Side-chain replacements in an antibody Fv designed against YifE

The target was the UPF0438 protein YifE from Gallaecimonas.

Target sequence (residues written without a prefix): MQTSFVSSKRFFDQKHFPHGFARSGDFTRSEANLLEAHGQSLQALASGLLSPATAEEHQFLETCQGTRQPASALEKVWAKYQRILDNRKRVLTLCDDWASLRNAKARYDEPDDSSED

Starting Fv (heavy chain H: and light chain L:, each numbered sequentially): VH: EVQLQESGPSLVKPSQTLSLTCSVTGDTRKDGLWSWIRKFPGNKLEYMGYILSSGSTLYHPSLKSRISITRDTSKNQYYLQLNSVTTEDTATYYCASQGGKVWGAGTTVTVSS VL: DIVLTQSPATLSVTPGDSVSLSCRASQSVSTNLHWYQQKSHESPRLLIKYATKLMSGIPSRFSGSGSGTDFTLSINSVETEDFGMYFCQQAEGTPYTFGGGTKLEIK

Predicted complex (target, then binder):
């Protein structure tokens, strides 16, 4: 019987979450535990470096590509993590654009979800 | 946004292998699941299977013994092979990205002696 | 395999009418139900994802409802460009399956 989402090391994102996921205010302790335990394999699957070996891993990738809605706790937390990263990239891009032009205000009201375009 | 175009023969004889190509253009950075879908005469659609960015595939169980989906990432092309065809494989074949967000134009294949 | 049954097979209407198309699943598909439109000589177009989510660029007269086994696509005030085939598709389980389609035609 194959085990899904096996990771050899705890997952961290020092660039975007320098104090860890749980202390960021963005994740519950349960969500942070899932990311720390499985994030390495989730990232490897999502990037294509690791081939899916189980039905659950296939379903995860289907979710990443928008054919299925996130249903499992891992799928939901990964989608949440990606949404936070996408929002942070958006805010940074807006600040870079507008800071150089001294605009009246930055608009931050409708984040783009790639699965829904 | 991506654009997809199917190509291949329009006529295949029974017992032969049907081979189709899906050519992809545009920005593929968000696209990691590529599907083949066919529409039979009478408007019945069948999801045949997909290939992931990793090269891993998932096939419809009824086709698993005859189907192969492969890719050439350097050409941005995806391939369908269907072995041992019969007249029941006559259909319009589509490739699609992101589970059907974008579809190719379709190519009609007739299986006949 | 999860069977999707669409009804009616054909629906004849006059532009301006409001219509509802039914899709029933042989077992629960939760909200993993999508709707496609296919006009003559065109490829299918994704209208609604996840039972209720209207895709970008699709007119607001289209809406979807339902979960589990019973789903409805509604078109409020049909326009002439809406005539064609409509298919539901489930993505709850593999193999993904499609309904048999409903033909929306001019009366």

Every structure and binding outcome described here was predicted by computation, not measured.

1. L:T94Y made predicted affinity much lower. In CDR-L3, L:Thr94 had only grazed the target's Glu62, and the tyrosine instead brushed Ala55 and Gln59. The Fv shifted, gaining hydrogen bonds to His58, Arg68 and Gln69 but losing contacts from H:Gly32 and H:Leu33 to Gln65 and from H:Leu52 to Pro52. The ring was probably too bulky for the original arrangement.

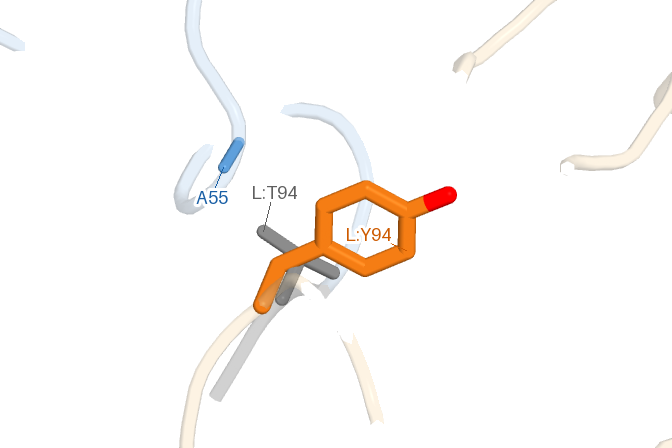
L:T94Y near Ala55, with the old binder laid onto the new pose, the old side chain gray, the new one orange and target residues blue. Dashes in these pictures mark polar contacts in a single prediction; the text goes by what most predictions agree on, which may be fewer bonds.

2. H:L58D was predicted to destabilize the complex severely. H:Leu58 in CDR-H2 had rested against the target's His58, whereas the aspartate variant could not be placed reliably. Trading a nonpolar surface for a negative charge, near a helix that also carried Glu62, was a likely cause.

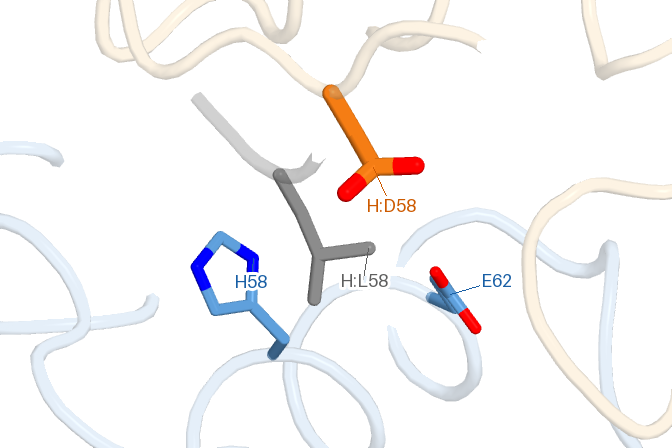
H:L58D with target residues His58 and Glu62.

3. With H:L52P, computed binding went down sharply. H:Leu52 had made hydrophobic contact with Pro52 and Leu61, and no dependable binding geometry emerged without it. Proline reaches less far and restricts the backbone, so it may have both uncovered this patch and distorted CDR-H2.

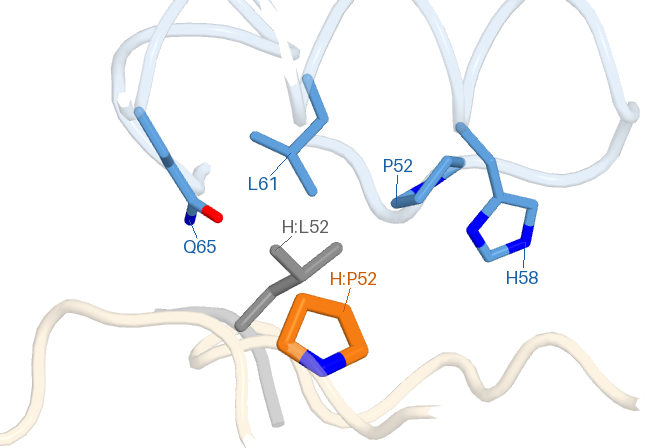
H:L52P with Pro52, His58, Leu61 and Gln65.

4. L:T94K increased predicted affinity. Where threonine had scarcely reached Glu62, the long, flexible lysine formed a salt bridge with it, the most direct explanation for the gain. L:Glu92 also paired with Arg68 and L:Ala91 settled against Thr67, although hydrogen bonds from L:Tyr50 to the Gly66 backbone and from L:Tyr96 to Thr67 were lost. This variant became the parent.

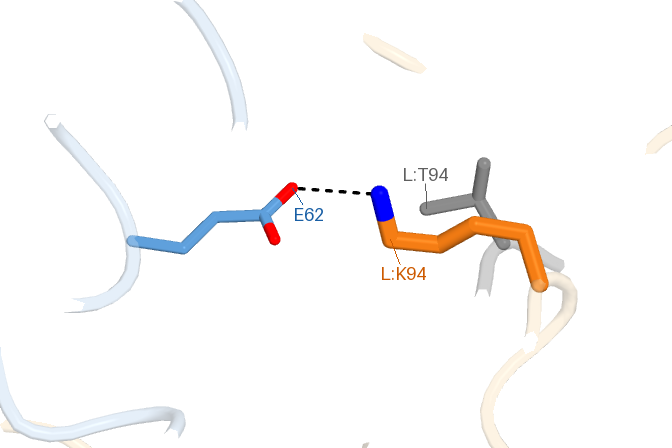
L:T94K with Glu62.

5. H:L33G + H:G99L + L:N32F was expected to hurt binding badly. In the parent, H:Leu33 lay against Glu62 and Gln65, H:Gly99 shared a backbone hydrogen bond with Gln65, and L:Asn32 contacted Arg68 while bonding to the Gln69 backbone. The variant's placement was uncertain. Lost packing, crowding in CDR-H3 or the loss of asparagine's amide could each have contributed.

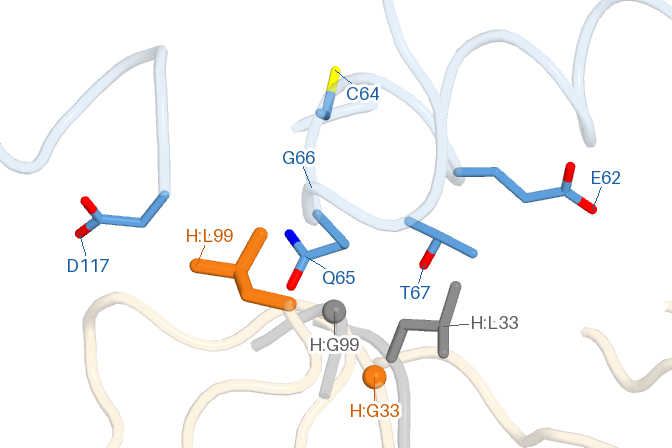
H:G99L and H:L33G laid onto the parent's pose, near Glu62, Gln65, Gly66 and Thr67.

6. Predicted affinity decreased with L:E92L. The glutamate in CDR-L3 had formed a salt bridge with Arg68, while leucine made only glancing contact with it. Since no other contact changed, the charge pair itself appeared to be valuable.

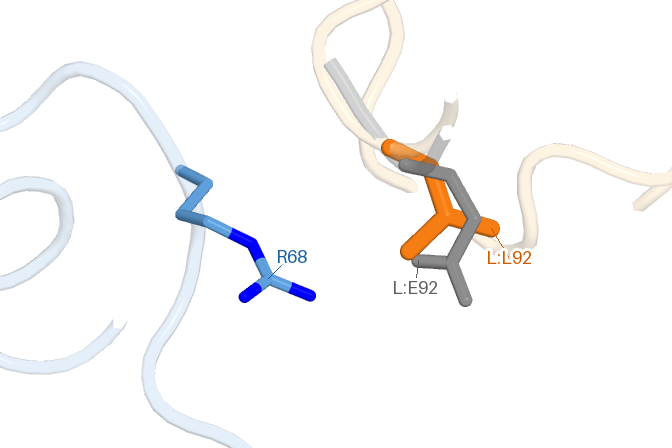
L:E92L with Arg68.

7. H:L52F + L:T31R + L:Y50H was predicted to stabilize the complex, and gave the next parent. H:Phe52 kept leucine's contacts with Pro52 and Leu61 and extended to His58. In CDR-L2, L:His50 lay against Arg68 and Gln69 as tyrosine had, but hydrogen-bonded to the backbone at Gly66 and Gln69 instead of Arg68. L:Arg31 gave up threonine's hydrogen bond to Gln69.

Elsewhere, H:Lys30 gained a backbone bond to Gln65, and H:Tyr50 and H:Leu58 closed against His58, while the H:Leu33–Glu62, H:Gly99–Gln65 and L:Lys49–Gly66 contacts disappeared. Broader aromatic packing and the new backbone bonds were both plausible benefits, but no replacement could be credited alone.

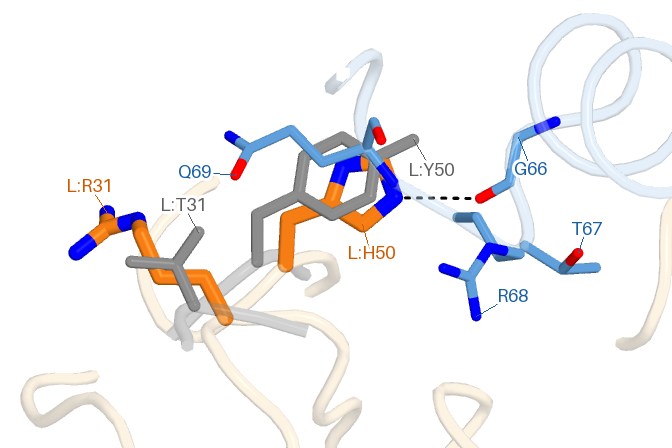
L:Y50H and L:T31R with Gly66, Thr67, Arg68 and Gln69.

8. Computed binding went up with H:S53L. The serine in CDR-H2 had made no lasting contact with the target, but leucine reached Ser47 in a nearby helix. It probably helped by burying additional surface while leaving the other contacts intact. The replacement was carried into the new parent.

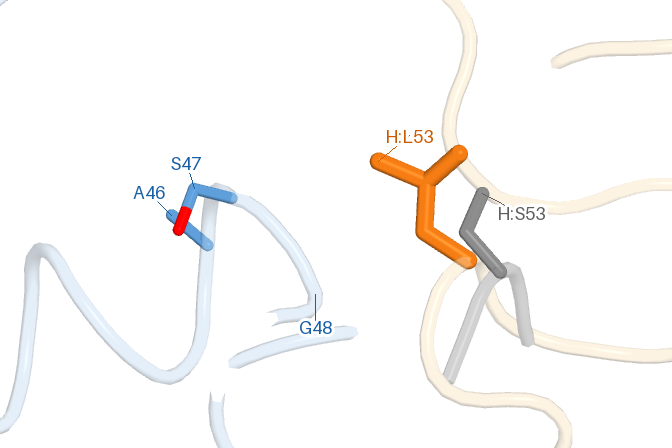
H:S53L with Ala46, Ser47 and Gly48.

9. L:K53E left predicted affinity essentially unchanged. L:Lys53 in CDR-L2 had only skimmed the target's C-terminal Ser115, Glu116 and Asp117, and glutamate made no persistent contact. That a charge reversal mattered so little suggested that this acidic tail offered little grip. The parent was retained.

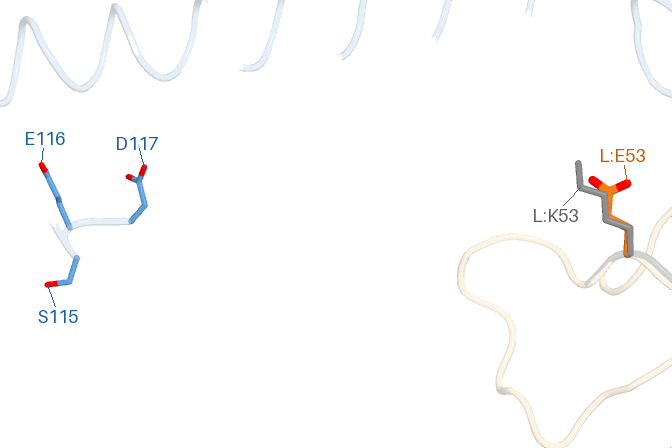
L:K53E with Ser115, Glu116 and Asp117.

10. L:K53D was likewise expected neither to help nor to hurt. The shorter acid also lost lysine's faint contact with the tail. A hydrogen bond appeared between L:Arg31 and Gln69, but brought no evident benefit, and the replacement was not kept.

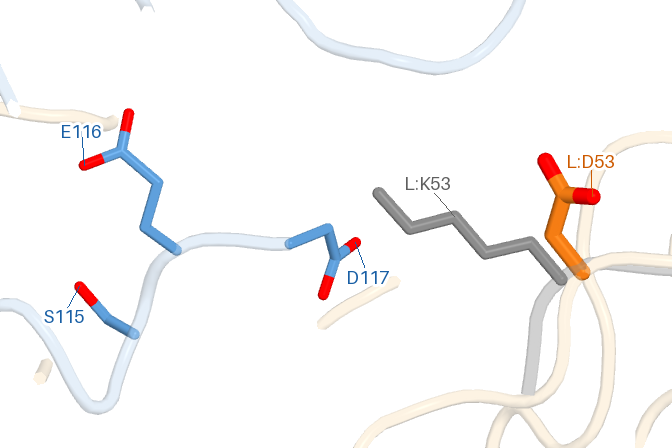
L:K53D with Ser115, Glu116 and Asp117.

11. After L:R31K, computed binding stayed about level. Arginine and lysine at this CDR-L1 position both made only marginal contact with Gln69, so exchanging one long cation for another changed little. The parent kept its arginine.

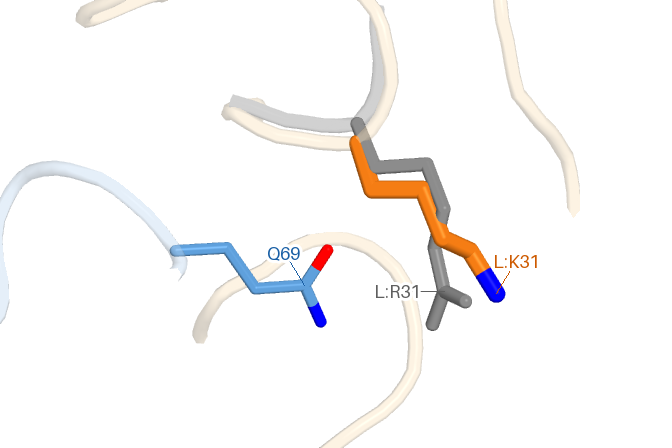
L:R31K with Gln69.

12. H:K30F + H:F52I + H:L53E lowered predicted affinity greatly. The parent had used the H:Lys30 backbone to bind Gln65, H:Phe52 to cover Pro52, His58 and Leu61, and H:Leu53 to meet Ser47. No trustworthy arrangement was found for the variant. A smaller, branched residue at H:52 and a charge at H:53 may have weakened the packing, though their effects could not be separated from that of H:Phe30.

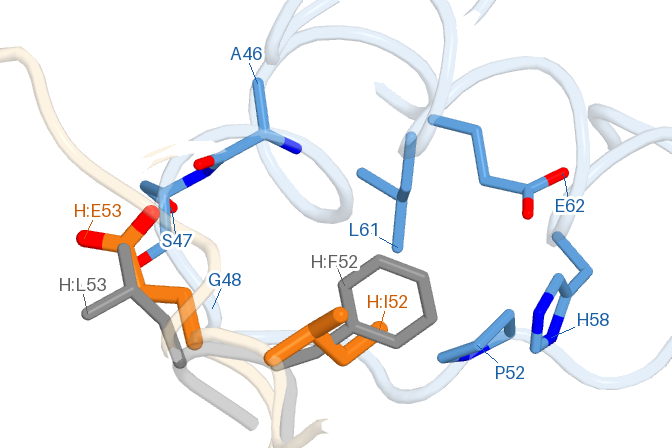
H:F52I and H:L53E laid onto the parent's pose, near Ser47, Pro52, His58 and Leu61.

13. L:K94Y was predicted to destabilize the complex strongly. The salt bridge to Glu62 vanished and, as in round 1, tyrosine merely brushed Ala55 and Gln59 while the Fv moved. New contacts with Ala55, Gln59 and Gln69 came at the expense of the backbone bonds from H:Lys30, H:Gly32 and H:Leu33 to Gln65. In both backgrounds, a ring here seemed to pull CDR-H1 from its anchor.

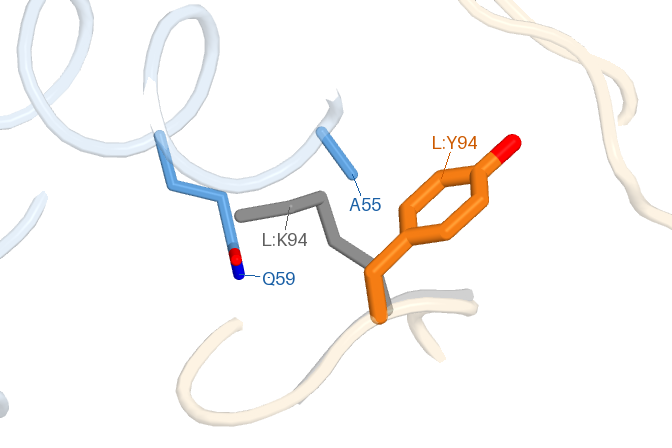
L:K94Y near Ala55 and Gln59, with the old binder laid onto the new pose.

14. For H:S56H + L:H50G + L:K53R, computed binding went down steeply. H:His56 kept serine's contact with Pro52 and added packing and a hydrogen bond with His58, while L:Arg53 came to lie against Glu116. However, L:Gly50 retained only a trace of contact with Gln69, giving up histidine's packing and backbone bonds, and L:Ala91 left Thr67. The weakened hold on the Gly66–Gln69 loop was the likeliest cause, although it was not tested alone.

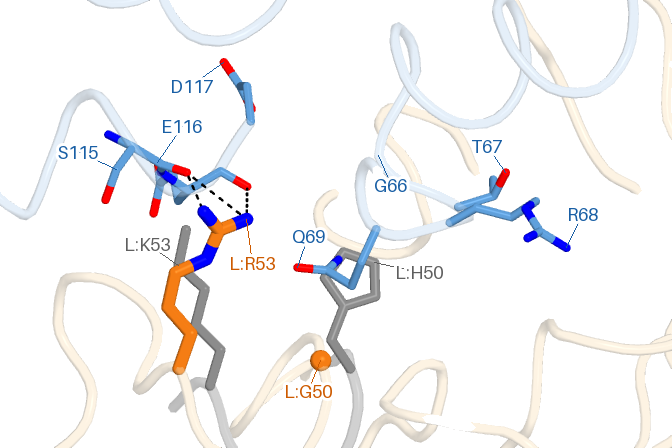
L:K53R and L:H50G with the Gly66–Gln69 loop and Ser115–Asp117.

15. H:S54L + H:L58D + L:L54F produced a large decrease in predicted affinity. H:Leu54 extended serine's contacts with Gly48 and Ser51 to Leu49 and Leu50, and H:Leu33 regained Glu62. H:Asp58 still lay against His58, and neither residue at L:54 engaged the target steadily. The contacts thus did not explain the loss, but round 2 made the aspartate the leading suspect.

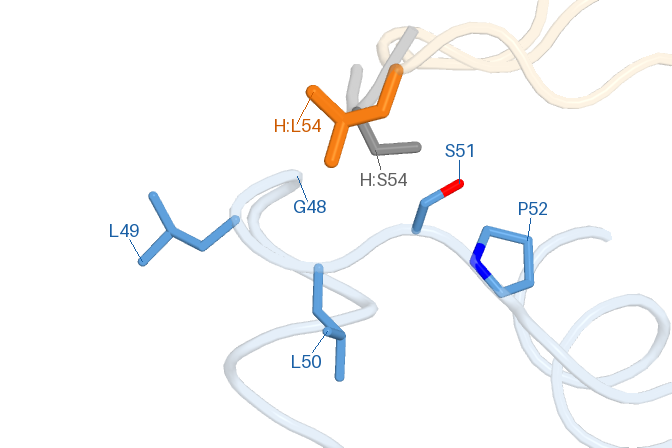
H:S54L with Gly48, Leu49, Leu50, Ser51 and Pro52.

16. With H:R29P, predicted affinity was far lower. H:Arg29 in CDR-H1 had sat close to the like-charged Lys89, and proline made no steady contact with the target. That possible repulsion was gone, but so were the backbone bonds from H:Lys30 and H:Leu33 to Gln65. Proline probably altered the loop conformation on which they depended.

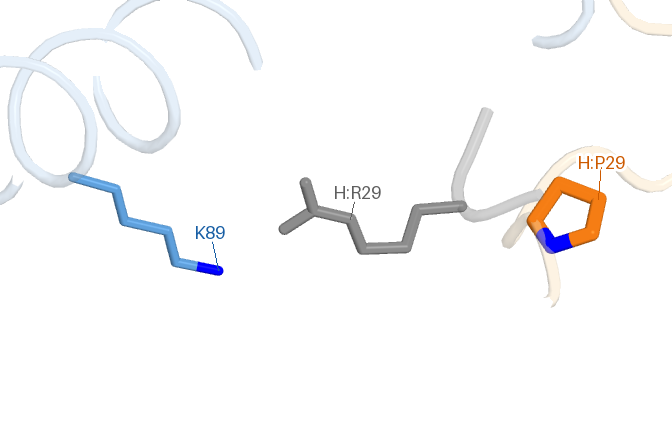
H:R29P with Lys89.

The best design overall was the parent from round 8, carrying H:L52F + H:S53L + L:T31R + L:Y50H + L:T94K. Its interface was modelled with confidence, and its predicted affinity was much higher than that of the starting Fv.

Final Fv: VH: EVQLQESGPSLVKPSQTLSLTCSVTGDTRKDGLWSWIRKFPGNKLEYMGYIFLSGSTLYHPSLKSRISITRDTSKNQYYLQLNSVTTEDTATYYCASQGGKVWGAGTTVTVSS VL: DIVLTQSPATLSVTPGDSVSLSCRASQSVSRNLHWYQQKSHESPRLLIKHATKLMSGIPSRFSGSGSGTDFTLSINSVETEDFGMYFCQQAEGKPYTFGGGTKLEIK

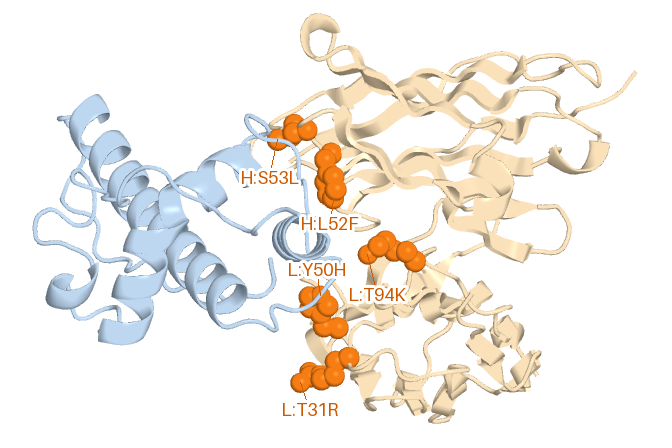
The final complex, with the target pale blue, the binder pale orange and side chains that differ from the start as orange spheres.

The predictions favored complementary charges in CDR-L3: a lysine at L:94 for Glu62 and a glutamate at L:92 for Arg68. They also favored nonpolar or aromatic side chains in CDR-H2, with H:Phe52 across Pro52, His58 and Leu61, H:Leu58 against His58, and H:Leu53 reaching Ser47. Hydrogen bonds completed the modelled interface. The CDR-H1 backbone held Gln65, H:Tyr50 and L:Tyr96 bonded to Glu62, and polar side chains at L:32, L:34 and L:50 engaged the backbone of the Gly66–Gln69 loop.

The predictions disfavored tyrosine at L:94, leucine at L:92, aspartate at H:58 and proline at H:29 or H:52, and probably also removal of the side chain at L:50. The charge at L:53, beside the acidic tail, and the choice of cation at L:31 mattered little. Added contacts did not make up for losing the hold on Gln65 or the loop that followed it.